# Editing a helical minibinder against a TerB family protein

The starting design is a 66-residue minibinder that lays two helices against a TerB family tellurite resistance protein from Bacteroidota. All structures and binding effects described here come from computation, not from experiments.

Target sequence: MTEEYKVLSQEEYETLKNAISWITILVAGADDNIDPQETEWAEKLANIRAFSLDEELKSYYTDVGVDFQERLHKMIADMPDDKDERAEILTKELSKLNPILAKLETSVGALLYESFTSFAKHVAKASGGFLRFFSISAEEKKVIQLNMIDPIEYHPDV

Starting binder: QRFTRREYRRLKEMREMLEMMILMLEVEMKEAGEDDDEGRILRRLLRIAYRLWFRVSRILRRFRRR

Co-folded model of the target and the binder:
Amino acid sequence: MTEEYKVLSQEEYETLKNAISWITILVAGADDNIDPQETEWAEKLANIRAFSLDEELKSYYTDVGVDFQERLHKMIADMPDDKDERAEILTKELSKLNPILAKLETSVGALLYESFTSFAKHVAKASGGFLRFFSISAEEKKVIQLNMIDPIEYHPDV
Amino acid sequence: QRFTRREYRRLKEMREMLEMMILMLEVEMKEAGEDDDEGRILRRLLRIAYRLWFRVSRILRRFRRR
Repeated sequence: MTEEYKVLSQEEYETLKNAISWITILVAGADDNIDPQETEWAEKLANIRAFSLDEELKSYYTDVGVDFQERLHKMIADMPDDKDERAEILTKELSKLNPILAKLETSVGALLYESFTSFAKHVAKASGGFLRFFSISAEEKKVIQLNMIDPIEYHPDV
Repeated sequence: QRFTRREYRRLKEMREMLEMMILMLEVEMKEAGEDDDEGRILRRLLRIAYRLWFRVSRILRRFRRR
């Protein structure tokens, strides 16, 4: 965990790590059942991002990757079978990220916010399969925006 | 300050596209197996995709650290 995250409590950082699992469930389960293969794509994407040149992302996704499948499966086991009830729970949980992201330096918060939305898009595209040329269903399009998370922008030339 | 806001945004979009390409190449490699000719070609393509991803990332990091 890099210095930029030390403003967060241990519990806040664990909640931040939950974001990737919550996004995975939200997107992979948007069409009803959560396919185990889709959780494998999400894990692989987190591992790719552990190579980020941004130390804040590298450190975060390294930590996410340590226990990704265990954390994800525990969360799935606690979710209702109904996709709409799952989406309501996940929306509430993801909104908890807003006060946490607000504590971070704006450049770090923006990196994470952009990372979360791109993660959601990649999982959605992987769910549609390569042969479907990145097709994203109407249900997935609504959730990949991550509307429950306040946008954070950072423009270094401002 | 060589890049406008529009150019900065385009670089971020390029990084995201490269990342998706890396993901799909890793998926294809898993299905191809480690020892066949297709796997070797995919591995070479993956190295190129990562190199481009890192190059775009380095440019973006330079602007972020200002």

The binder's first helix runs along target E114, S118 and H122 and on toward target K44 and W41, with binder E19 forming a salt bridge to target R49 midway. The second helix covers a hydrophobic strip made of target I48, F51 and L53. Each step edits the baseline, meaning the best binder so far.

## Step 1: R5L, E16L, F54A

R5 rests on target H155, E16 pairs with target K121 and touches S118 and H122, and F54 covers target F51 and L53. The edits are predicted to diminish binding sharply and are dropped. No reliable binding pose emerges, possibly because polar anchoring and hydrophobic cover are removed together.

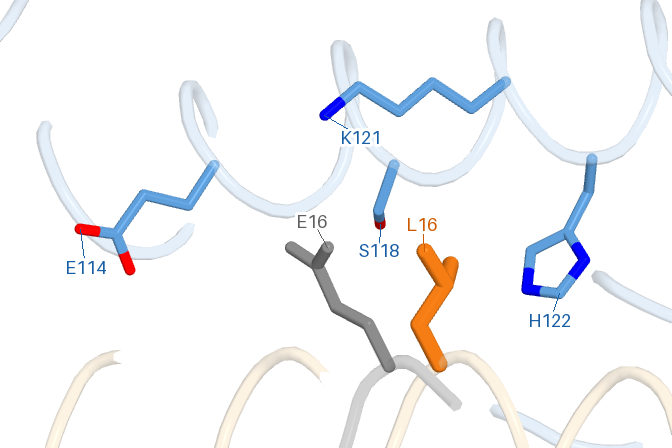
E16L beside target E114, S118, K121 and H122, with the old side chain gray, the new one orange and target residues blue. These views use one predicted model apiece and draw its polar contacts as dashes; a bond that most other predictions lack is treated as absent in the text.

## Step 2: E16D, K30E, Y50W

E16 bridges to target K121, K30 bridges to target E40, and Y50 lies on target I48. The modelled interface improves, and this becomes the baseline.

D16 keeps only the backbone hydrogen bond to target H122. E30 pairs with target K44, which loses its bridge to binder E26, and W50 spans target I48 and F51. The larger ring plausibly covers the strip better, although the credit cannot be divided among the edits.

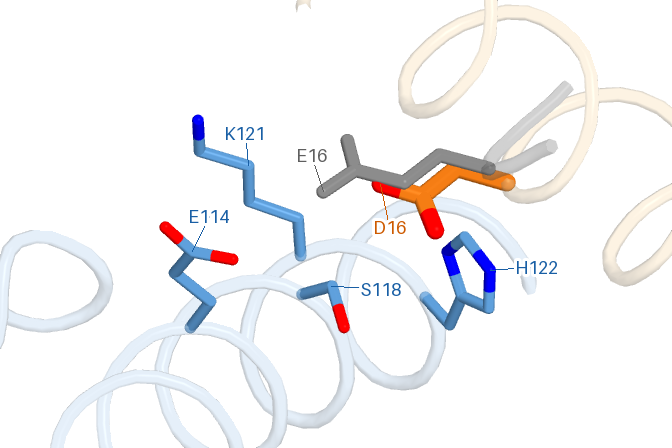
E16D with target E114, S118, K121 and H122.

## Step 3: Y8V, M24F, E30Y

Y8 contacts target P156, M24 nestles among target A126, F130 and F134, and E30 pairs with target K44. This set is computed to be strongly unfavorable, so the baseline stays.

The binder sits differently: V8 has no lasting contact, F24 grazes target F133, and Y30 lies on target W41 and K44. Losing a salt bridge and a flexible methionine may both contribute to the shift.

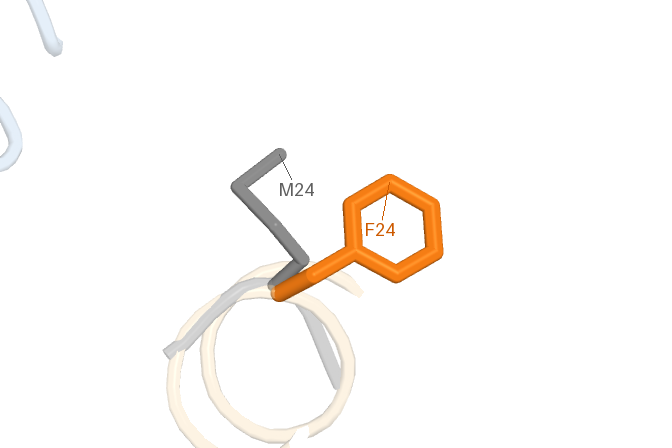
M24F, with the old binder overlaid on the new pose.

## Step 4: M20N, M24S, E26V

The two methionines share a target patch that includes A126 and F134, while E26 skims target K44 and I48. The modelled interface deteriorates, and the edits are discarded.

N20 touches target H122 and F133, S24 just reaches target W41, and V26 meets target K44. Binder F54 also loses target F51. Short polar side chains probably cover the aromatic patch less well than methionines do.

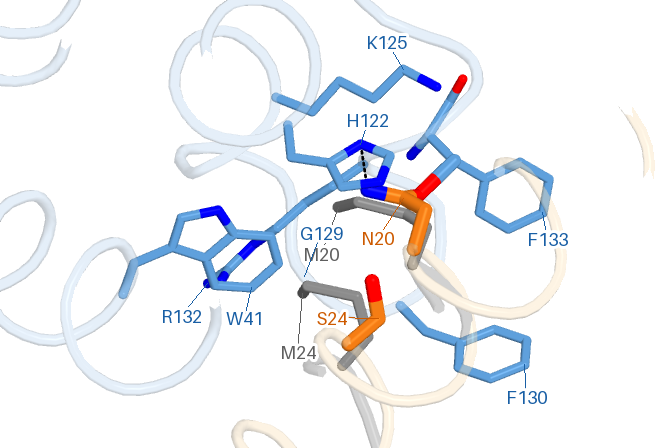
M20N and M24S amid target residues including W41, H122, K125, F130 and F133.

## Step 5: E19Y, F54Q

E19 bridges to target R49, hydrogen-bonds to target H122 and lies against target L45. F54 covers target F51 and L53. A large loss of binding is predicted, and neither edit is kept. The variant cannot be placed with confidence, perhaps because each helix gives up an anchor, one charged and one hydrophobic.

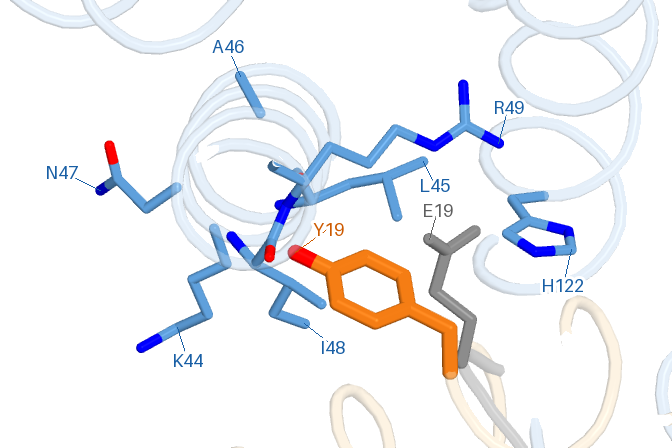
E19Y overlaid on the earlier pose, near target L45, I48, R49 and H122.

## Step 6: T4K, V27D, S57L

T4 has no stable partner, V27 contacts target W41 and K44, and S57 touches target L53. Together the edits are predicted to boost binding, and they carry forward.

K4 reaches target V158, D27 keeps target W41 while bridging to K44, and L57 covers target S52 and L53. An acid beside lysine and a leucine beside leucine both make chemical sense, and either could account for the gain.

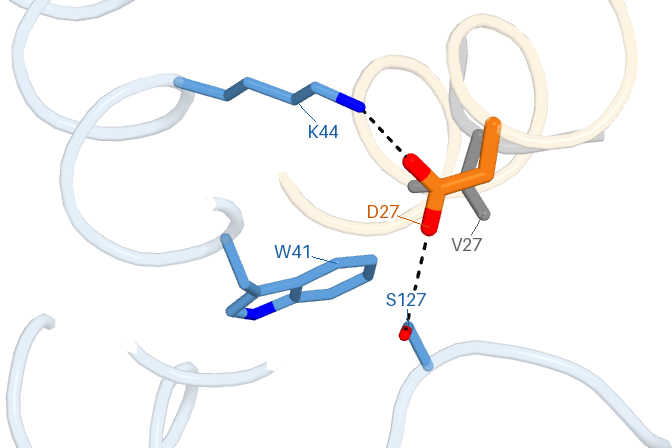
V27D with target W41, K44 and S127.

## Step 7: L57A, R61H

Both old residues lean on target L53, with L57 also reaching target S52. The pair is computed to be unfavorable, leaving the baseline unchanged.

Both replacements keep target L53, and H61 adds a hydrogen bond to target D54. However, A57 misses target S52 and binder F54 slips off target L53, suggesting that thinner packing outweighs the new bond.

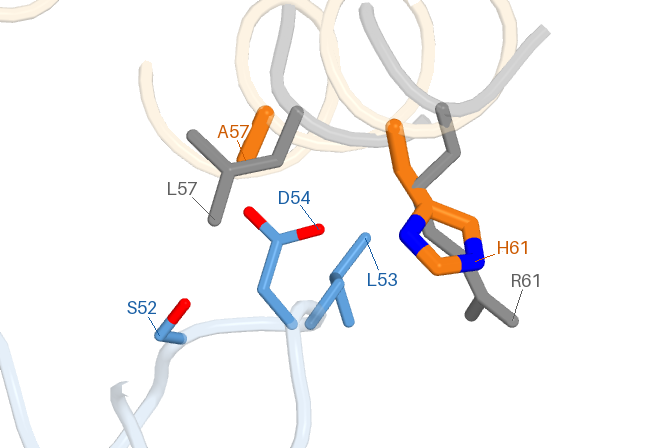
L57A and R61H near target S52, L53 and D54.

## Step 8: L23F, E26S, R65Y

L23 sits among target W41, K44, L45 and I48. E26 brushes target K44, and R65 has no regular partner. The edits are predicted to diminish binding and are set aside.

F23 retains only target K44, S26 holds nothing steadily, and Y65 grazes target D54 and E56. The likeliest cost is that phenylalanine, in this combination, fails to settle where leucine sits.

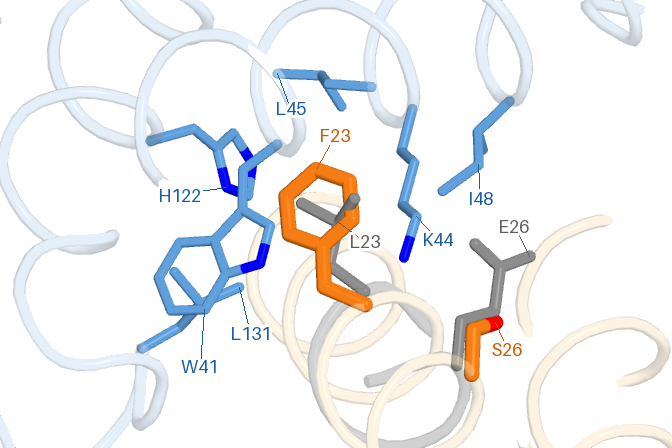
L23F and E26S with target W41, K44, L45, I48 and H122.

## Step 9: D16H, M20Q, F63Y

D16 has a backbone hydrogen bond to target H122, M20 contacts target W41, H122, K125 and F133, and F63 skims target P156 and D157. Predicted binding is about the same, so the baseline holds.

H16 hydrogen-bonds to target S118 and H122, and Y63 settles on target P156, but Q20 keeps only target K125. Gains and losses may cancel.

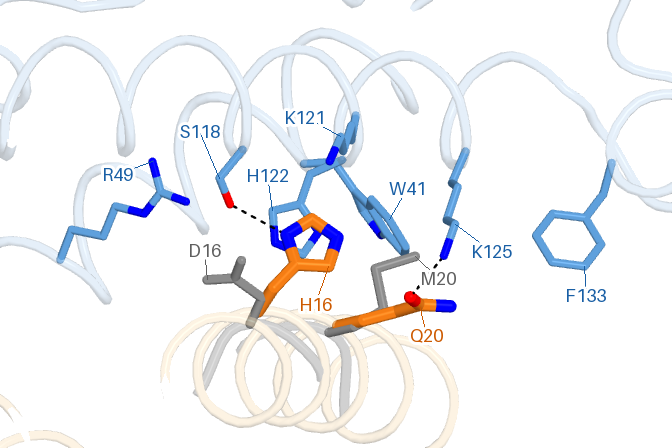
D16H and M20Q near target W41, S118, K121, H122 and K125.

## Step 10: R5T, R65K

R5 touches target H155, while R65, in the binder's tail, has no steady contact. The edits are computed to be roughly neutral and are not adopted. Neither new residue engages the target consistently, which suggests that the contact with target H155 matters little.

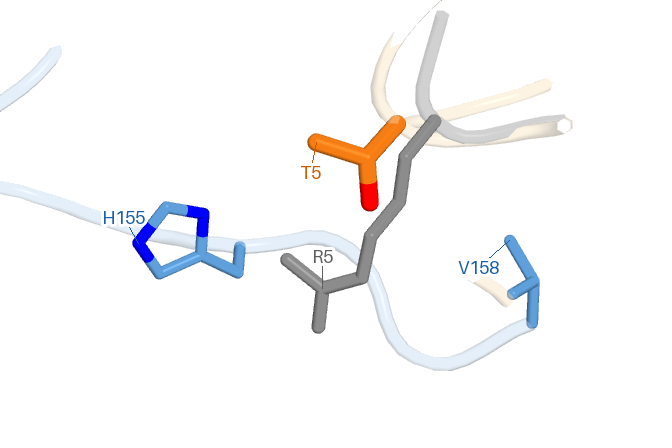
R5T with target H155 and V158.

## Step 11: Y8Q, R61M, R65Y

Y8 rests on target P156 and R61 on target L53, while R65 is unengaged. The modelled interface comes out about level, and the baseline remains.

Q8 lets go of target P156, M61 keeps target L53, and Y65 brushes target D54 and E56. The ring at binder position 8 seems dispensable, and methionine may stand in for arginine's aliphatic stem.

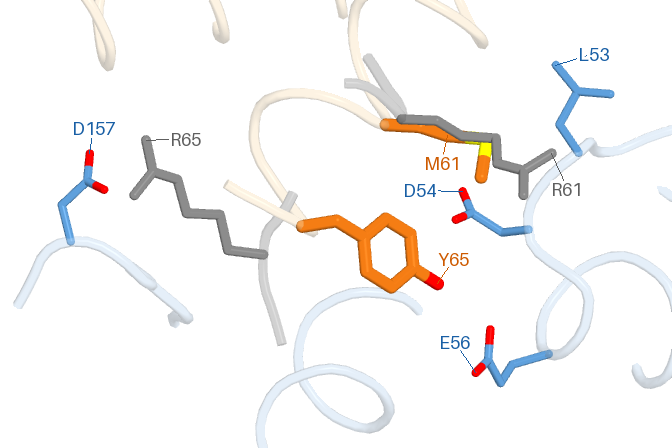
R61M and R65Y near target L53, D54, E56 and D157.

## Step 12: R5W, L57Y, F63D

R5 meets target H155, L57 covers target S52 and L53, and F63 lightly touches target P156 and D157. Here the modelled interface deteriorates, and nothing carries forward.

W5 and Y57 keep the old partners, and Y57 adds a hydrogen bond to target D54. D63 loses contact, however, and binder Q1, K4 and Y8 come off the target's tail. That loosening may contribute, but the contacts give no clear cause.

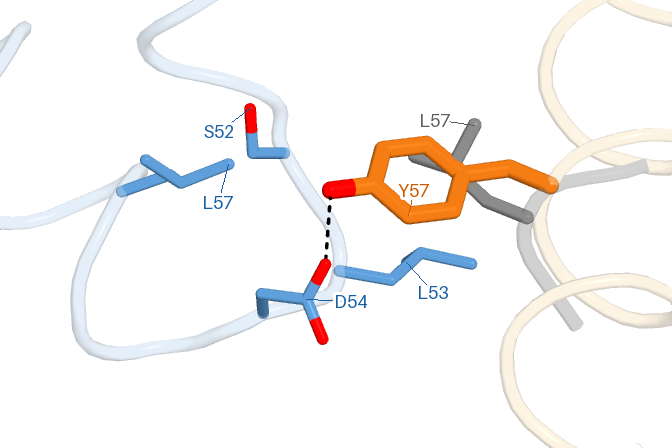
L57Y with target S52, L53, D54 and L57.

## Step 13: Q1Y, F54Y, R61K

Q1 touches target V158, F54 covers target F51 and L53, and R61 leans on target L53. The combination is computed to be unfavorable and is dropped.

Y1 and Y54 keep their partners, with Y1 adding a hydrogen bond to the target backbone. K61 trades packing for a hydrogen bond to the backbone of target L53. A hydroxyl on the hydrophobic strip could be costly, though the contacts do not establish this.

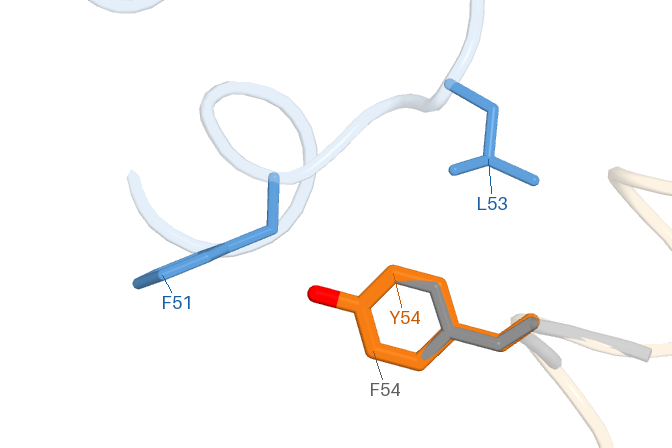
F54Y beside target F51 and L53.

## Step 14: E19R, E30L

E19 pairs with target R49, and E30 with target K44. Replacing them is predicted to diminish binding greatly, so both acids stay. No dependable pose is found. Charge is the probable reason, since both salt bridges go and an arginine would now face target R49.

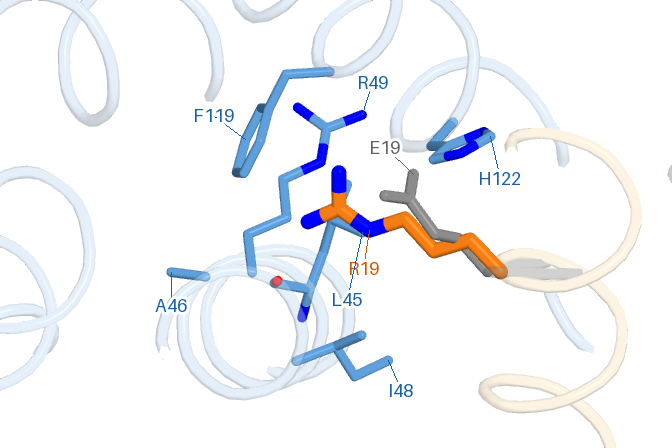
E19R overlaid on the earlier pose, near target L45, I48, R49 and H122.

## Step 15: R61Y, F63I

R61 contacts target L53, and F63 grazes target P156 and D157. Computed binding hardly changes, and the baseline is retained.

Y61 lies on target L53 and D54 and I63 on target P156, while binder F54 loses target L53. Both edited positions appear to tolerate other side chains that offer nonpolar surface.

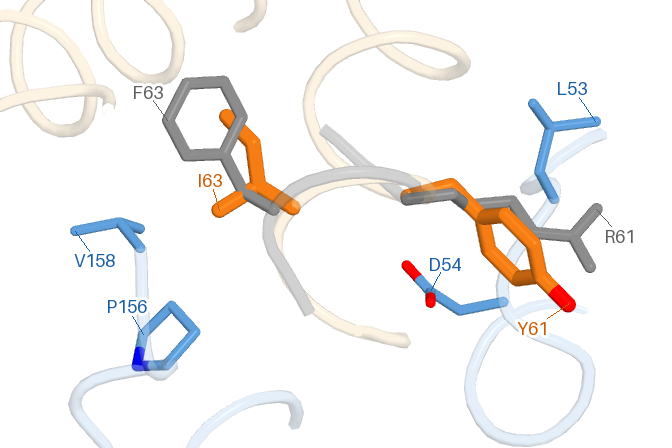
R61Y and F63I with target L53, D54, P156 and V158.

## Step 16: L23Y, E26M

L23 occupies the site lined by target W41, K44, L45 and I48, and E26 only just reaches target K44. The modelled interface improves, making this the baseline.

Y23 keeps all of leucine's partners and adds packing and a hydrogen bond with target H122, while M26 lies along target K44. Compared with F23 in step 8, the hydroxyl may hold the ring in place, although the accompanying edits differ. Binder Q1, K4 and R5 lose their contacts with the target's tail, so these seem inessential.

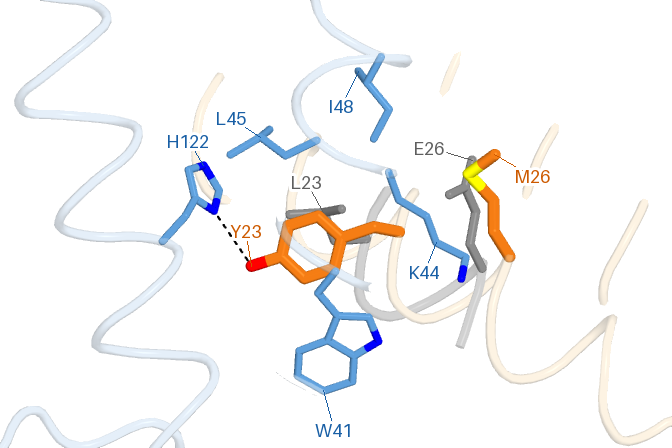
L23Y and E26M among target W41, K44, L45, I48 and H122.

## Step 17: R2S, M24Y

R2 has no lasting contact, and M24 lies against target W41 and F134. The pair is computed to be highly unfavorable and is rejected.

S2 remains unengaged, and Y24 moves to target F130. Binder D16 loses its backbone hydrogen bond to target H122, and binder Y23 loses target L45. As in step 3, a rigid ring at position 24 may disturb the surrounding fit.

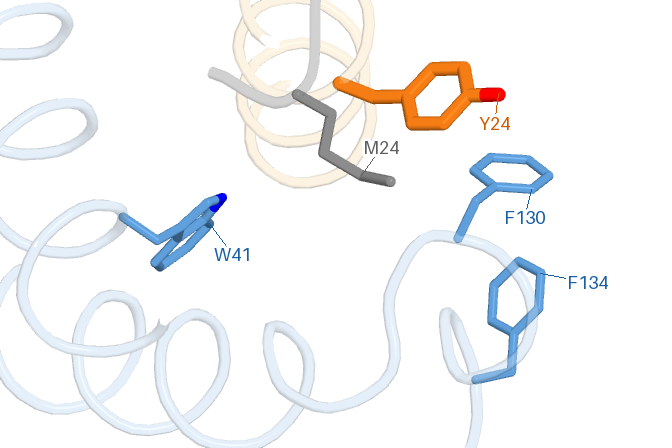
M24Y with target W41, F130 and F134.

## What the predictions favor

The best design comes from step 16 and is predicted to bind far better than the start. It carries T4K, E16D, L23Y, E26M, V27D, K30E, Y50W and S57L.

Final binder: QRFKRREYRRLKEMRDMLEMMIYMLMDEMEEAGEDDDEGRILRRLLRIAWRLWFRVLRILRRFRRR

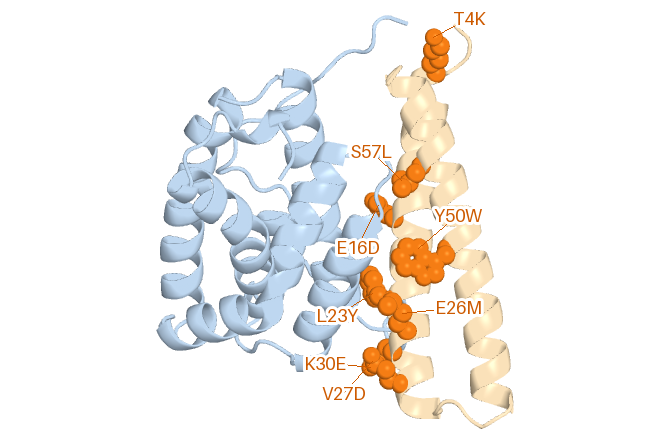
The final complex, with the target pale blue, the binder pale orange and side chains that differ from the start as orange spheres.

Every step combines edits, so preferences at single positions are inferences. On the binder's first helix, the predictions favor acids at 19 and 30, facing target R49 and K44. Between them they favor a tyrosine at 23 that both packs and hydrogen-bonds to target H122, and flexible methionines at 20 and 24 against the aromatic patch around target F134.

On the second helix, they favor hydrophobic cover for target I48, F51 and L53, supplied by binder W50, W53, F54 and L57. Binder positions 5, 61 and 65 look more forgiving.

The changes to avoid are removing or reversing the charge at 19, putting a ring or a small polar residue at 24, and making 54 smaller or more polar. An extra hydrogen bond at the rim is not expected to make up for lost packing.